# A nanobody against profilin, mutation by mutation

The target was profilin, an actin-binding protein, from Elasmobranchii (sharks and rays): MLDWKEYIASVLQDSAIADIAIVGCTPKNKKIWACRSDGVLGQITSQEVEVIIDKDRKSILQNGITIGGKKYSIIRDNMLLEKNPSMDIRTLGDEGKSICIGRLSKALMFLMGQKGVHGGVVNKKLHDLVDSLNRNGNI

The starting binder was a 116-residue nanobody: EVQLVESGGGLVQAGGSLRLSCAASGSISGAEYVGWYRQAPGKQRVVVASIDSRGSIYYSNSVKGRFTISRDNAKNTVYLQMNSLKPEDTAVYYCWLLGPGGEDYWGQGTQVTVSS

The site centred on a target strand running from Ile74 to Asp77, along with Arg90, His118 and Gly119. The binder's Tyr33 and Trp96 lay against target Ile75, while its Asp52 and Asp104 formed salt bridges with target Arg76 and Arg90, respectively. Its framework reached the target helix at Leu61 to Asn63.

All structures and binding effects here were predicted by computation, not observed in experiments. Numbering is sequential along each chain and follows no antibody scheme. Each variant carried mutations in the binder and was compared with the template, meaning the best design so far.

## CDR2 and the central strand

With tyrosine in place of Arg54, the first variant was a poorer predicted binder. The arginine had made no steady contact with the target, and the variant could not be placed reliably, so the contacts did not explain the result.

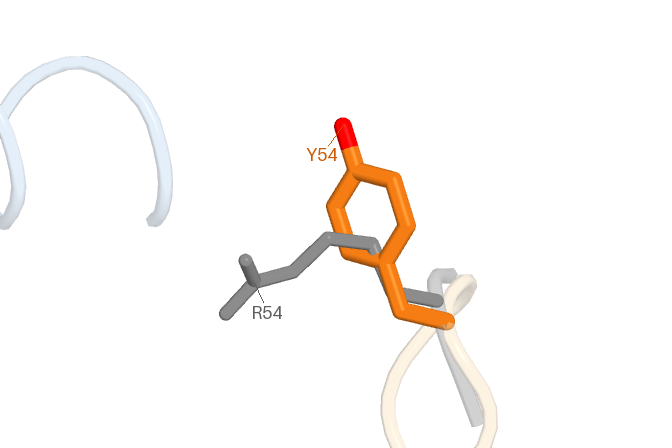
Tyrosine (orange) in place of Arg54 (gray), with no target residue (blue in other close-ups) near enough to draw. These views use one predicted model apiece and draw its polar contacts as dashes; the description keeps to bonds found in a majority of the models.

Asparagine in place of Ser50 was predicted to boost binding greatly. Serine had only grazed target Ile75 and Arg76, whereas asparagine hydrogen-bonded to the Ile75 backbone and to Arg76. The binder's Asp52 and Ser56 also gained contacts with that arginine. The longer side chain, whose amide can both donate and accept hydrogen bonds, probably bridged a gap that serine could not. This variant became the template.

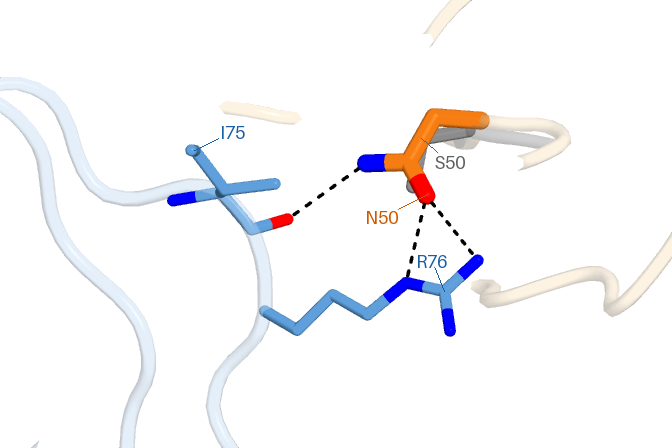
Asparagine in place of Ser50, beside target Ile75 and Arg76.

Glycine in place of Tyr33, with alanine in place of Gly102, came out far behind in the prediction. In the template, the CDR1 tyrosine had covered target Ile75, and the CDR3 glycine's backbone had hydrogen-bonded to target Arg90. No dependable complex emerged. Lost hydrophobic contact or reduced loop flexibility could have been responsible.

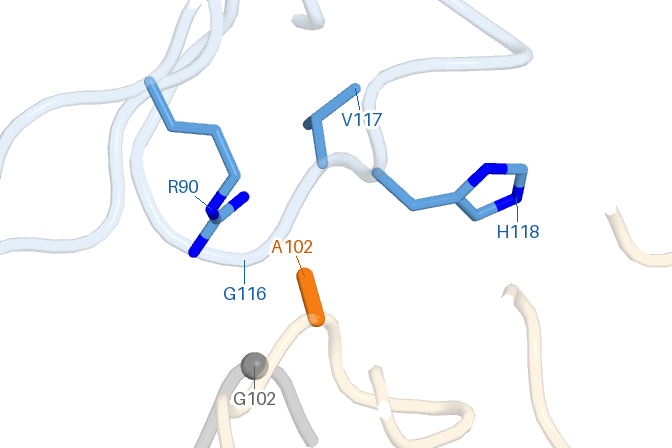
Alanine in place of Gly102, near target Arg90 and His118.

The modelled interface deteriorated sharply with glutamine in place of Asn50 and methionine in place of Ile51. Asn50 had bonded to target Ile75 and Arg76, while Ile51 had hardly reached the target. The variant's placement was uncertain. Glutamine's extra methylene may have pushed the amide out of position, though methionine could also have contributed.

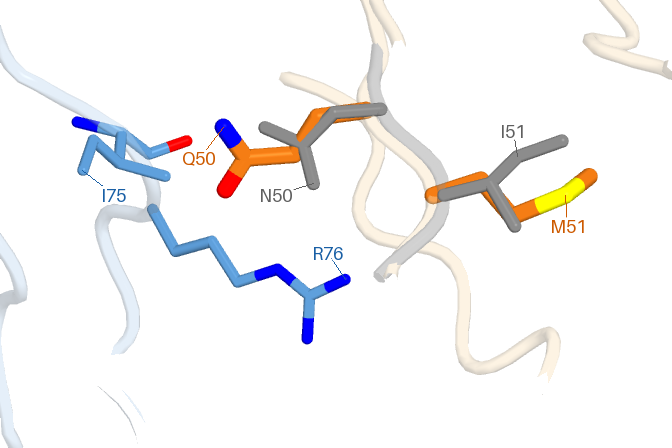
Glutamine and methionine in place of Asn50 and Ile51, laid onto the template's pose beside target Ile75 and Arg76.

Arginine in place of Tyr33, together with leucine in place of Asn50, gave a far poorer predicted binder. Both original residues had engaged target Ile75, and the variant found no convincing fit. Leucine resembles asparagine in size, but its side chain cannot hydrogen-bond, and arginine would bring charge to a hydrophobic contact. Either might have mattered.

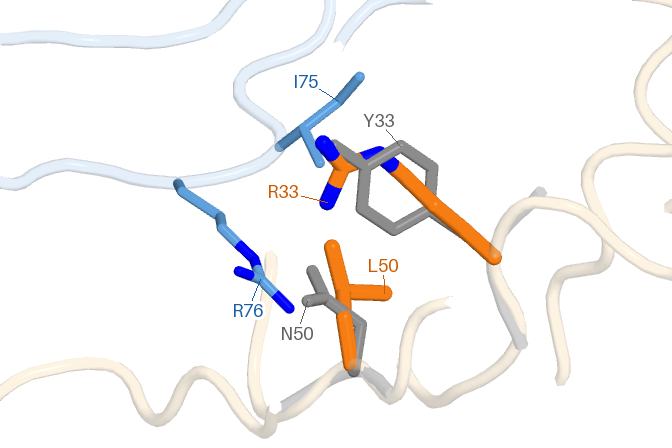
Arginine and leucine in place of Tyr33 and Asn50, laid onto the template's pose beside target Ile75 and Arg76.

## The loops facing target His118, Arg90 and Arg76

With asparagine in place of Pro100 and serine in place of Gly102, the modelled interface improved. Proline had no steady contact in this template, but asparagine hydrogen-bonded to target His118. Serine bonded to target Arg90 through its side chain, where glycine had used its backbone. Elsewhere, binder Tyr33 gained contact with target Gly119, and binder Gln44 lost contact with target Asn63. Either new polar group could have helped, and both mutations were carried forward.

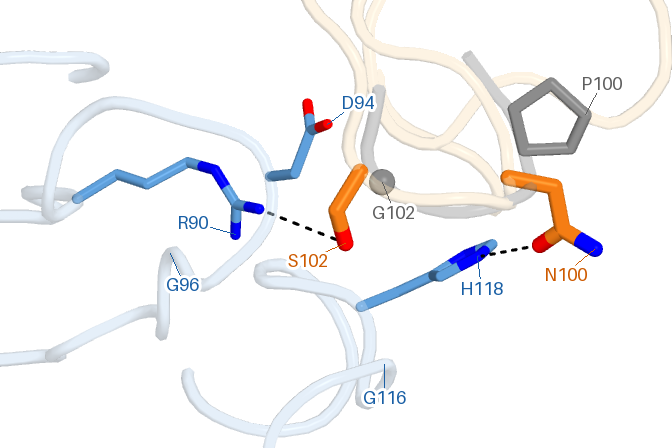
Asparagine and serine in place of Pro100 and Gly102, near target Arg90, Gly96 and His118.

Arginine in place of Tyr33, this time with aspartate in place of Ile51, was predicted to diminish binding. The nanobody adopted a different pose. Its residue 33 left target Ile75 and Gly119 to hydrogen-bond with target Gln43 and the Gly42 backbone, while its residue 51 lost a faint contact with target Arg76. The new bonds apparently did not make up for the original fit.

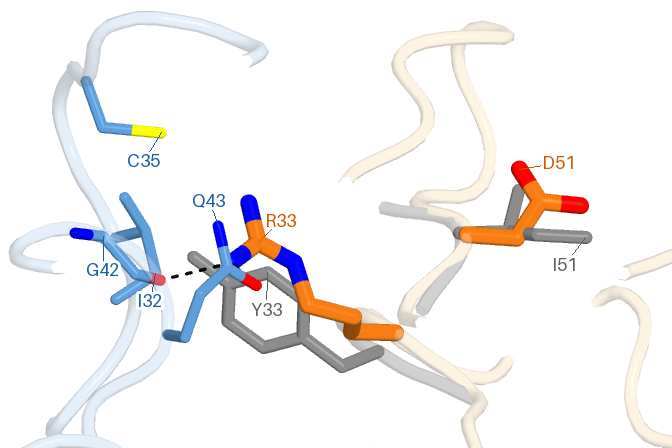
Arginine and aspartate in place of Tyr33 and Ile51, with the template laid onto the new pose near target Gly42 and Gln43.

Asparagine in place of Asp52 produced a much poorer predicted binder. The salt bridge to target Arg76 gave way to a glancing contact, the pose shifted, and contacts with target Gln62, His118 and Gly119 were lost. Because the two side chains have nearly the same shape, the negative charge was probably what mattered.

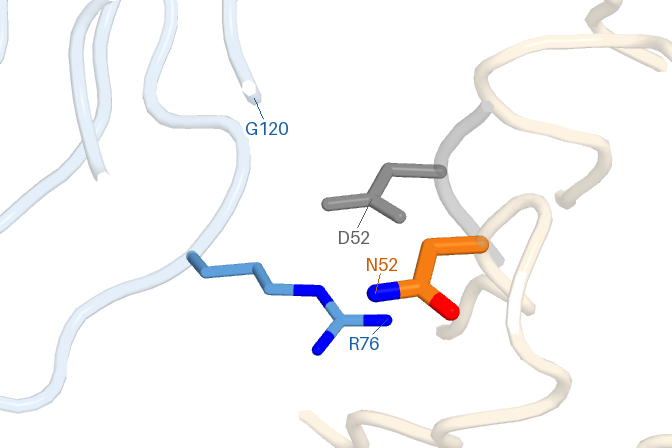
Asparagine in place of Asp52, near target Arg76 and Gly120.

Valine in place of Ser53 came out about level in the prediction, and the template was kept. Serine's hydrogen bond to target His118 was replaced by a light touch. Binder Tyr33 and Asp52 also lost some packing, while binder Gln44 regained target Asn63. The hydroxyl therefore seemed dispensable.

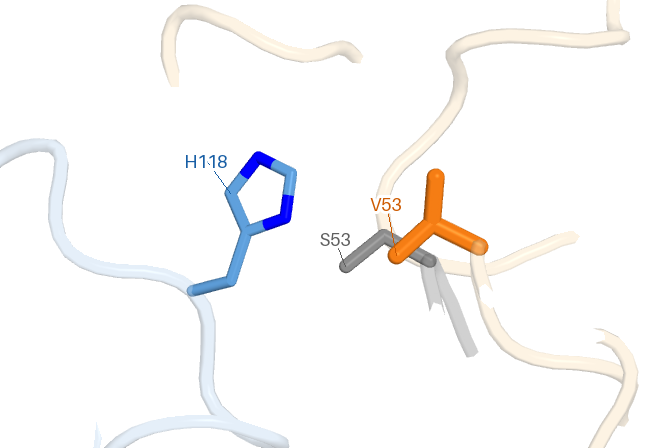
Valine in place of Ser53, beside target His118.

Serine in place of Asn50, combined with valine in place of Ser102, was predicted to diminish binding greatly. Residue 50 lost its hydrogen bonds to the target strand, and binder Asp52 and Ser56 lost contacts with target Arg76. Valine, lacking a hydroxyl, rested against target Lys115 instead of bonding to Arg90. The cost of each mutation could not be separated.

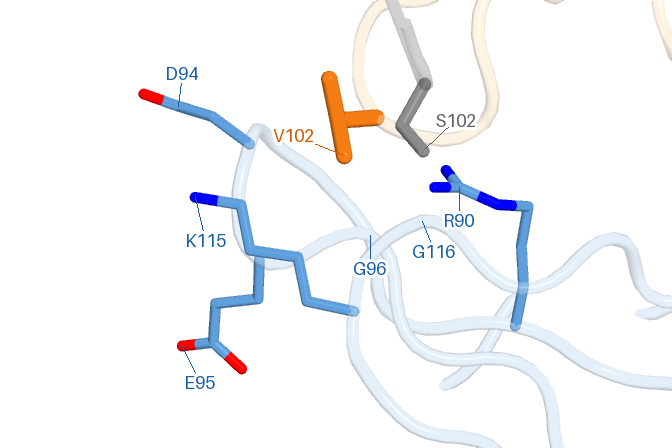
Valine in place of Ser102, near target Arg90 and Lys115.

A variant with aspartate in place of Glu32 and serine in place of Asn50 fell far behind in the prediction. Glu32 had formed a salt bridge with target Arg90 and contacted target Ser98, His118 and Gly119. No reliable pose showed what survived. Losing Asn50's hydrogen bonds was a plausible cause, leaving the shorter acid's effect unresolved.

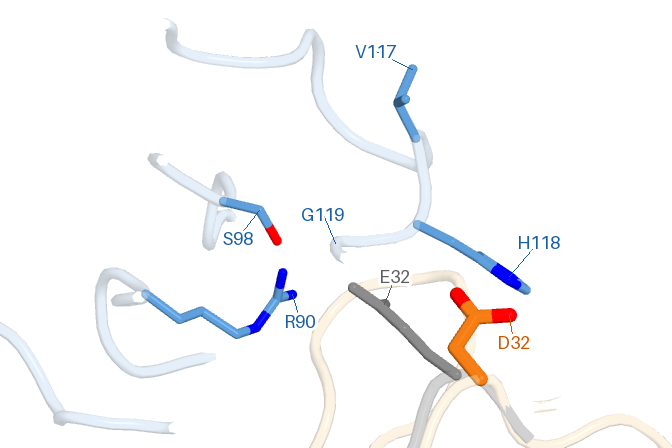
Aspartate in place of Glu32, laid onto the template's pose near target Arg90, Ser98 and His118.

## The strand's end at target Asp77 and Asn78

With aspartate in place of Tyr58, the modelled interface deteriorated severely. Tyrosine had stretched across target Arg76, Asp77 and Asn78 and hydrogen-bonded to the Asp77 backbone. The variant had no well-defined placement. A short carboxylate probably could not cover that surface, and target Asp77 may have repelled it.

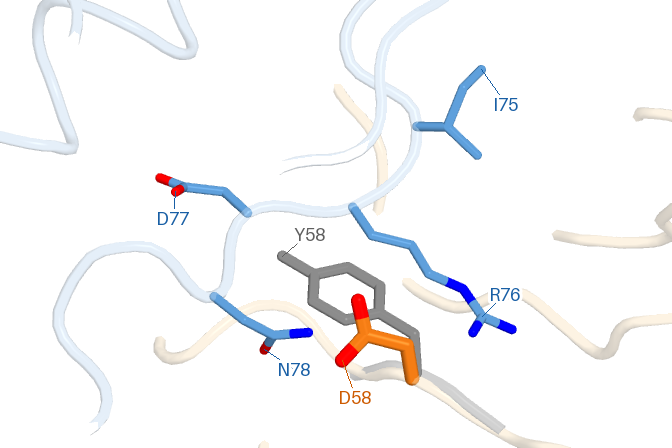
Aspartate in place of Tyr58, laid onto the template's pose beside target Arg76, Asp77 and Asn78.

Aspartate in place of Ser53 and asparagine in place of Tyr58 together made a far poorer predicted binder. Asp53 still hydrogen-bonded to target His118, but Asn58 retained only the contact with target Arg76, and binder Asn50 lost its bond to that arginine. Since asparagine is neutral, the missing ring was a likelier common explanation than charge for both results at position 58, although Asp53 may have contributed here.

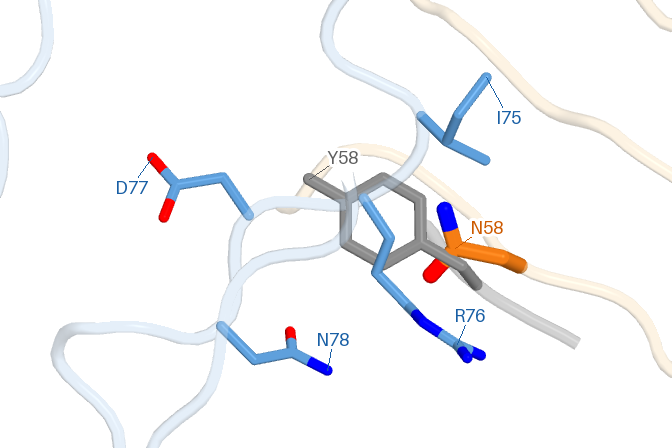
Asparagine in place of Tyr58, beside target Arg76, Asp77 and Asn78.

## CDR1 and its neighbouring loops

Threonine in place of Ala31, with aspartate in place of Glu32, came out ahead in the prediction. Threonine brushed target His118, where alanine had made no steady contact. Aspartate kept the salt bridge to target Arg90 and the contacts with His118 and Gly119, but lost the bond to target Ser98. Binder Arg54 gained a hydrogen bond to target Asn123. The loops may have settled more favorably, though neither mutation could be credited alone. Both entered the template.

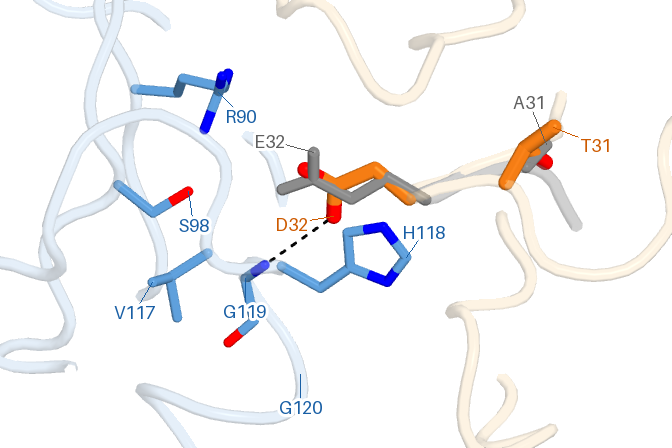
Threonine and aspartate in place of Ala31 and Glu32, near target Arg90, His118 and Gly119.

Valine in place of Ile57 left predicted binding essentially unchanged. Both residues only skimmed target Arg76, so trimming one carbon presumably removed little of use. The template retained isoleucine.

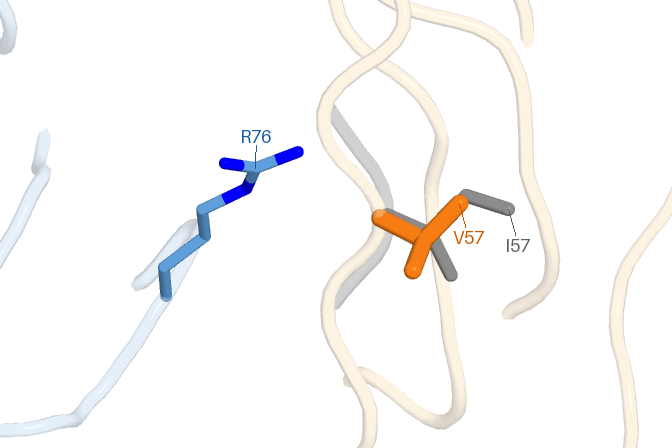
Valine in place of Ile57, beside target Arg76.

Glutamate in place of Tyr33, with tyrosine in place of Ser102, was predicted to diminish binding steeply. Tyr33 had nestled against target Ile75, Arg76 and Gly119, while Ser102 had hydrogen-bonded to target Arg90 and the backbones of Gly93 and Gly96. The new complex was too uncertain to interpret. Charge beside target Ile75 or crowding by the new ring could have been the cause.

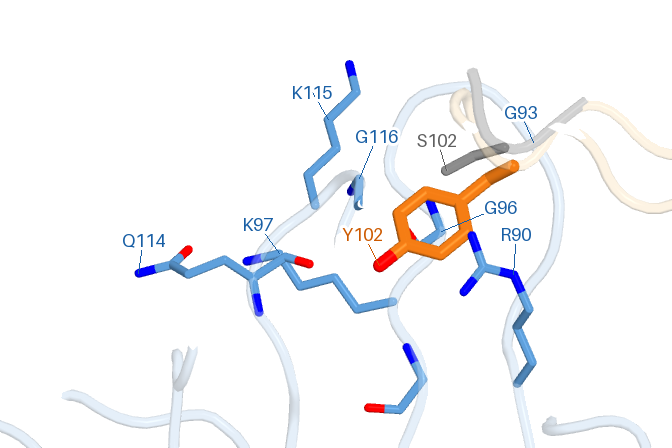
Tyrosine in place of Ser102, laid onto the template's pose near target Arg90, Gly93 and Gly96.

Serine in place of Asn50, now on its own, came out far behind in the prediction. Without the amide that had bonded to target Ile75 and Arg76, the nanobody could not be positioned with confidence. The mutations accumulated in CDR1 and CDR3 evidently did not compensate.

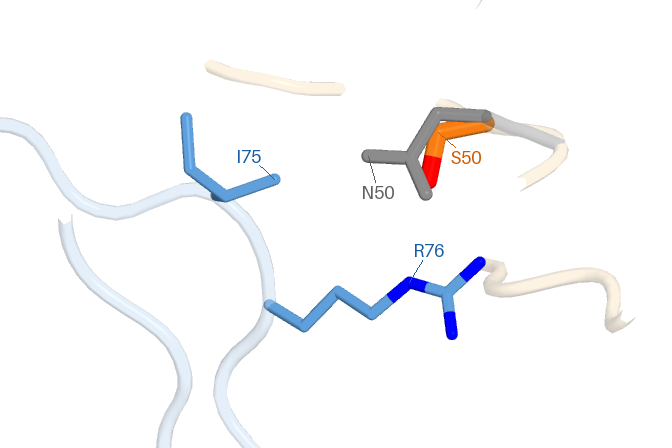
Serine in place of Asn50, laid onto the template's pose beside target Ile75 and Arg76.

With asparagine in place of Tyr33 and tyrosine in place of Arg54, the modelled interface deteriorated greatly. Tyr33 had covered target Ile75, and Arg54, despite lying near the like-charged target Arg76, had hydrogen-bonded to target Asn123 and the Gly120 backbone. No trustworthy pose remained, and either loss might have accounted for it.

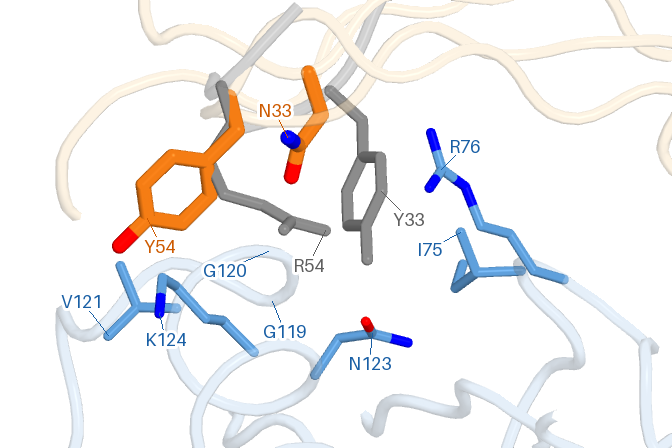
Asparagine and tyrosine in place of Tyr33 and Arg54, laid onto the template's pose near target Ile75, Arg76, Gly120 and Asn123.

## The whole interface

The best design carried Thr31, Asp32, Asn50, Asn100 and Ser102. It was a far better predicted binder than the starting nanobody, and its interface was modelled with confidence.

Its sequence was: EVQLVESGGGLVQAGGSLRLSCAASGSISGTDYVGWYRQAPGKQRVVVANIDSRGSIYYSNSVKGRFTISRDNAKNTVYLQMNSLKPEDTAVYYCWLLGNGSEDYWGQGTQVTVSS

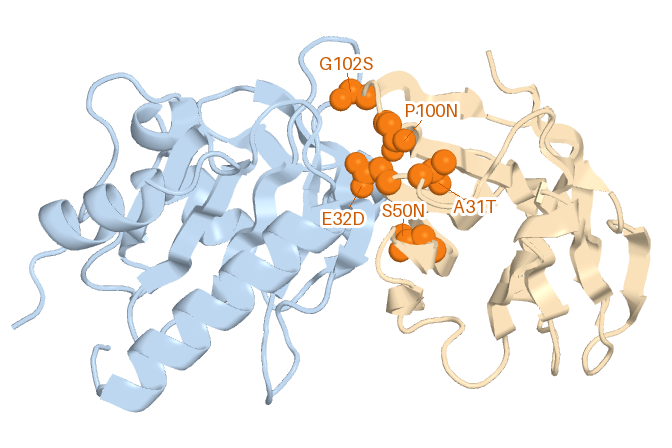
The final complex, with the target pale blue, the binder pale orange and side chains that differ from the start as orange spheres.

Above all, the predictions favored a close fit to the target strand around Ile75 and Arg76. On the binder, this meant asparagine at 50 for hydrogen bonds, negatively charged aspartate at 52 for the salt bridge, and tyrosine at 58 to cover the strand's end. Tyrosine at 33 also appeared valuable, although it was never mutated alone.

Around target Arg90 and His118, the favored binder had an acid at 32 and small polar residues at 31, 100 and 102, with the evidence coming from paired mutations. Binder positions 53 and 57 tolerated valine. The predictions argued against serine at 50, neutralizing 52, tyrosine at 54 and removing the ring at 58. With less certainty, they also discouraged glutamine or leucine at 50, replacing Tyr33, and bulkier side chains at 102.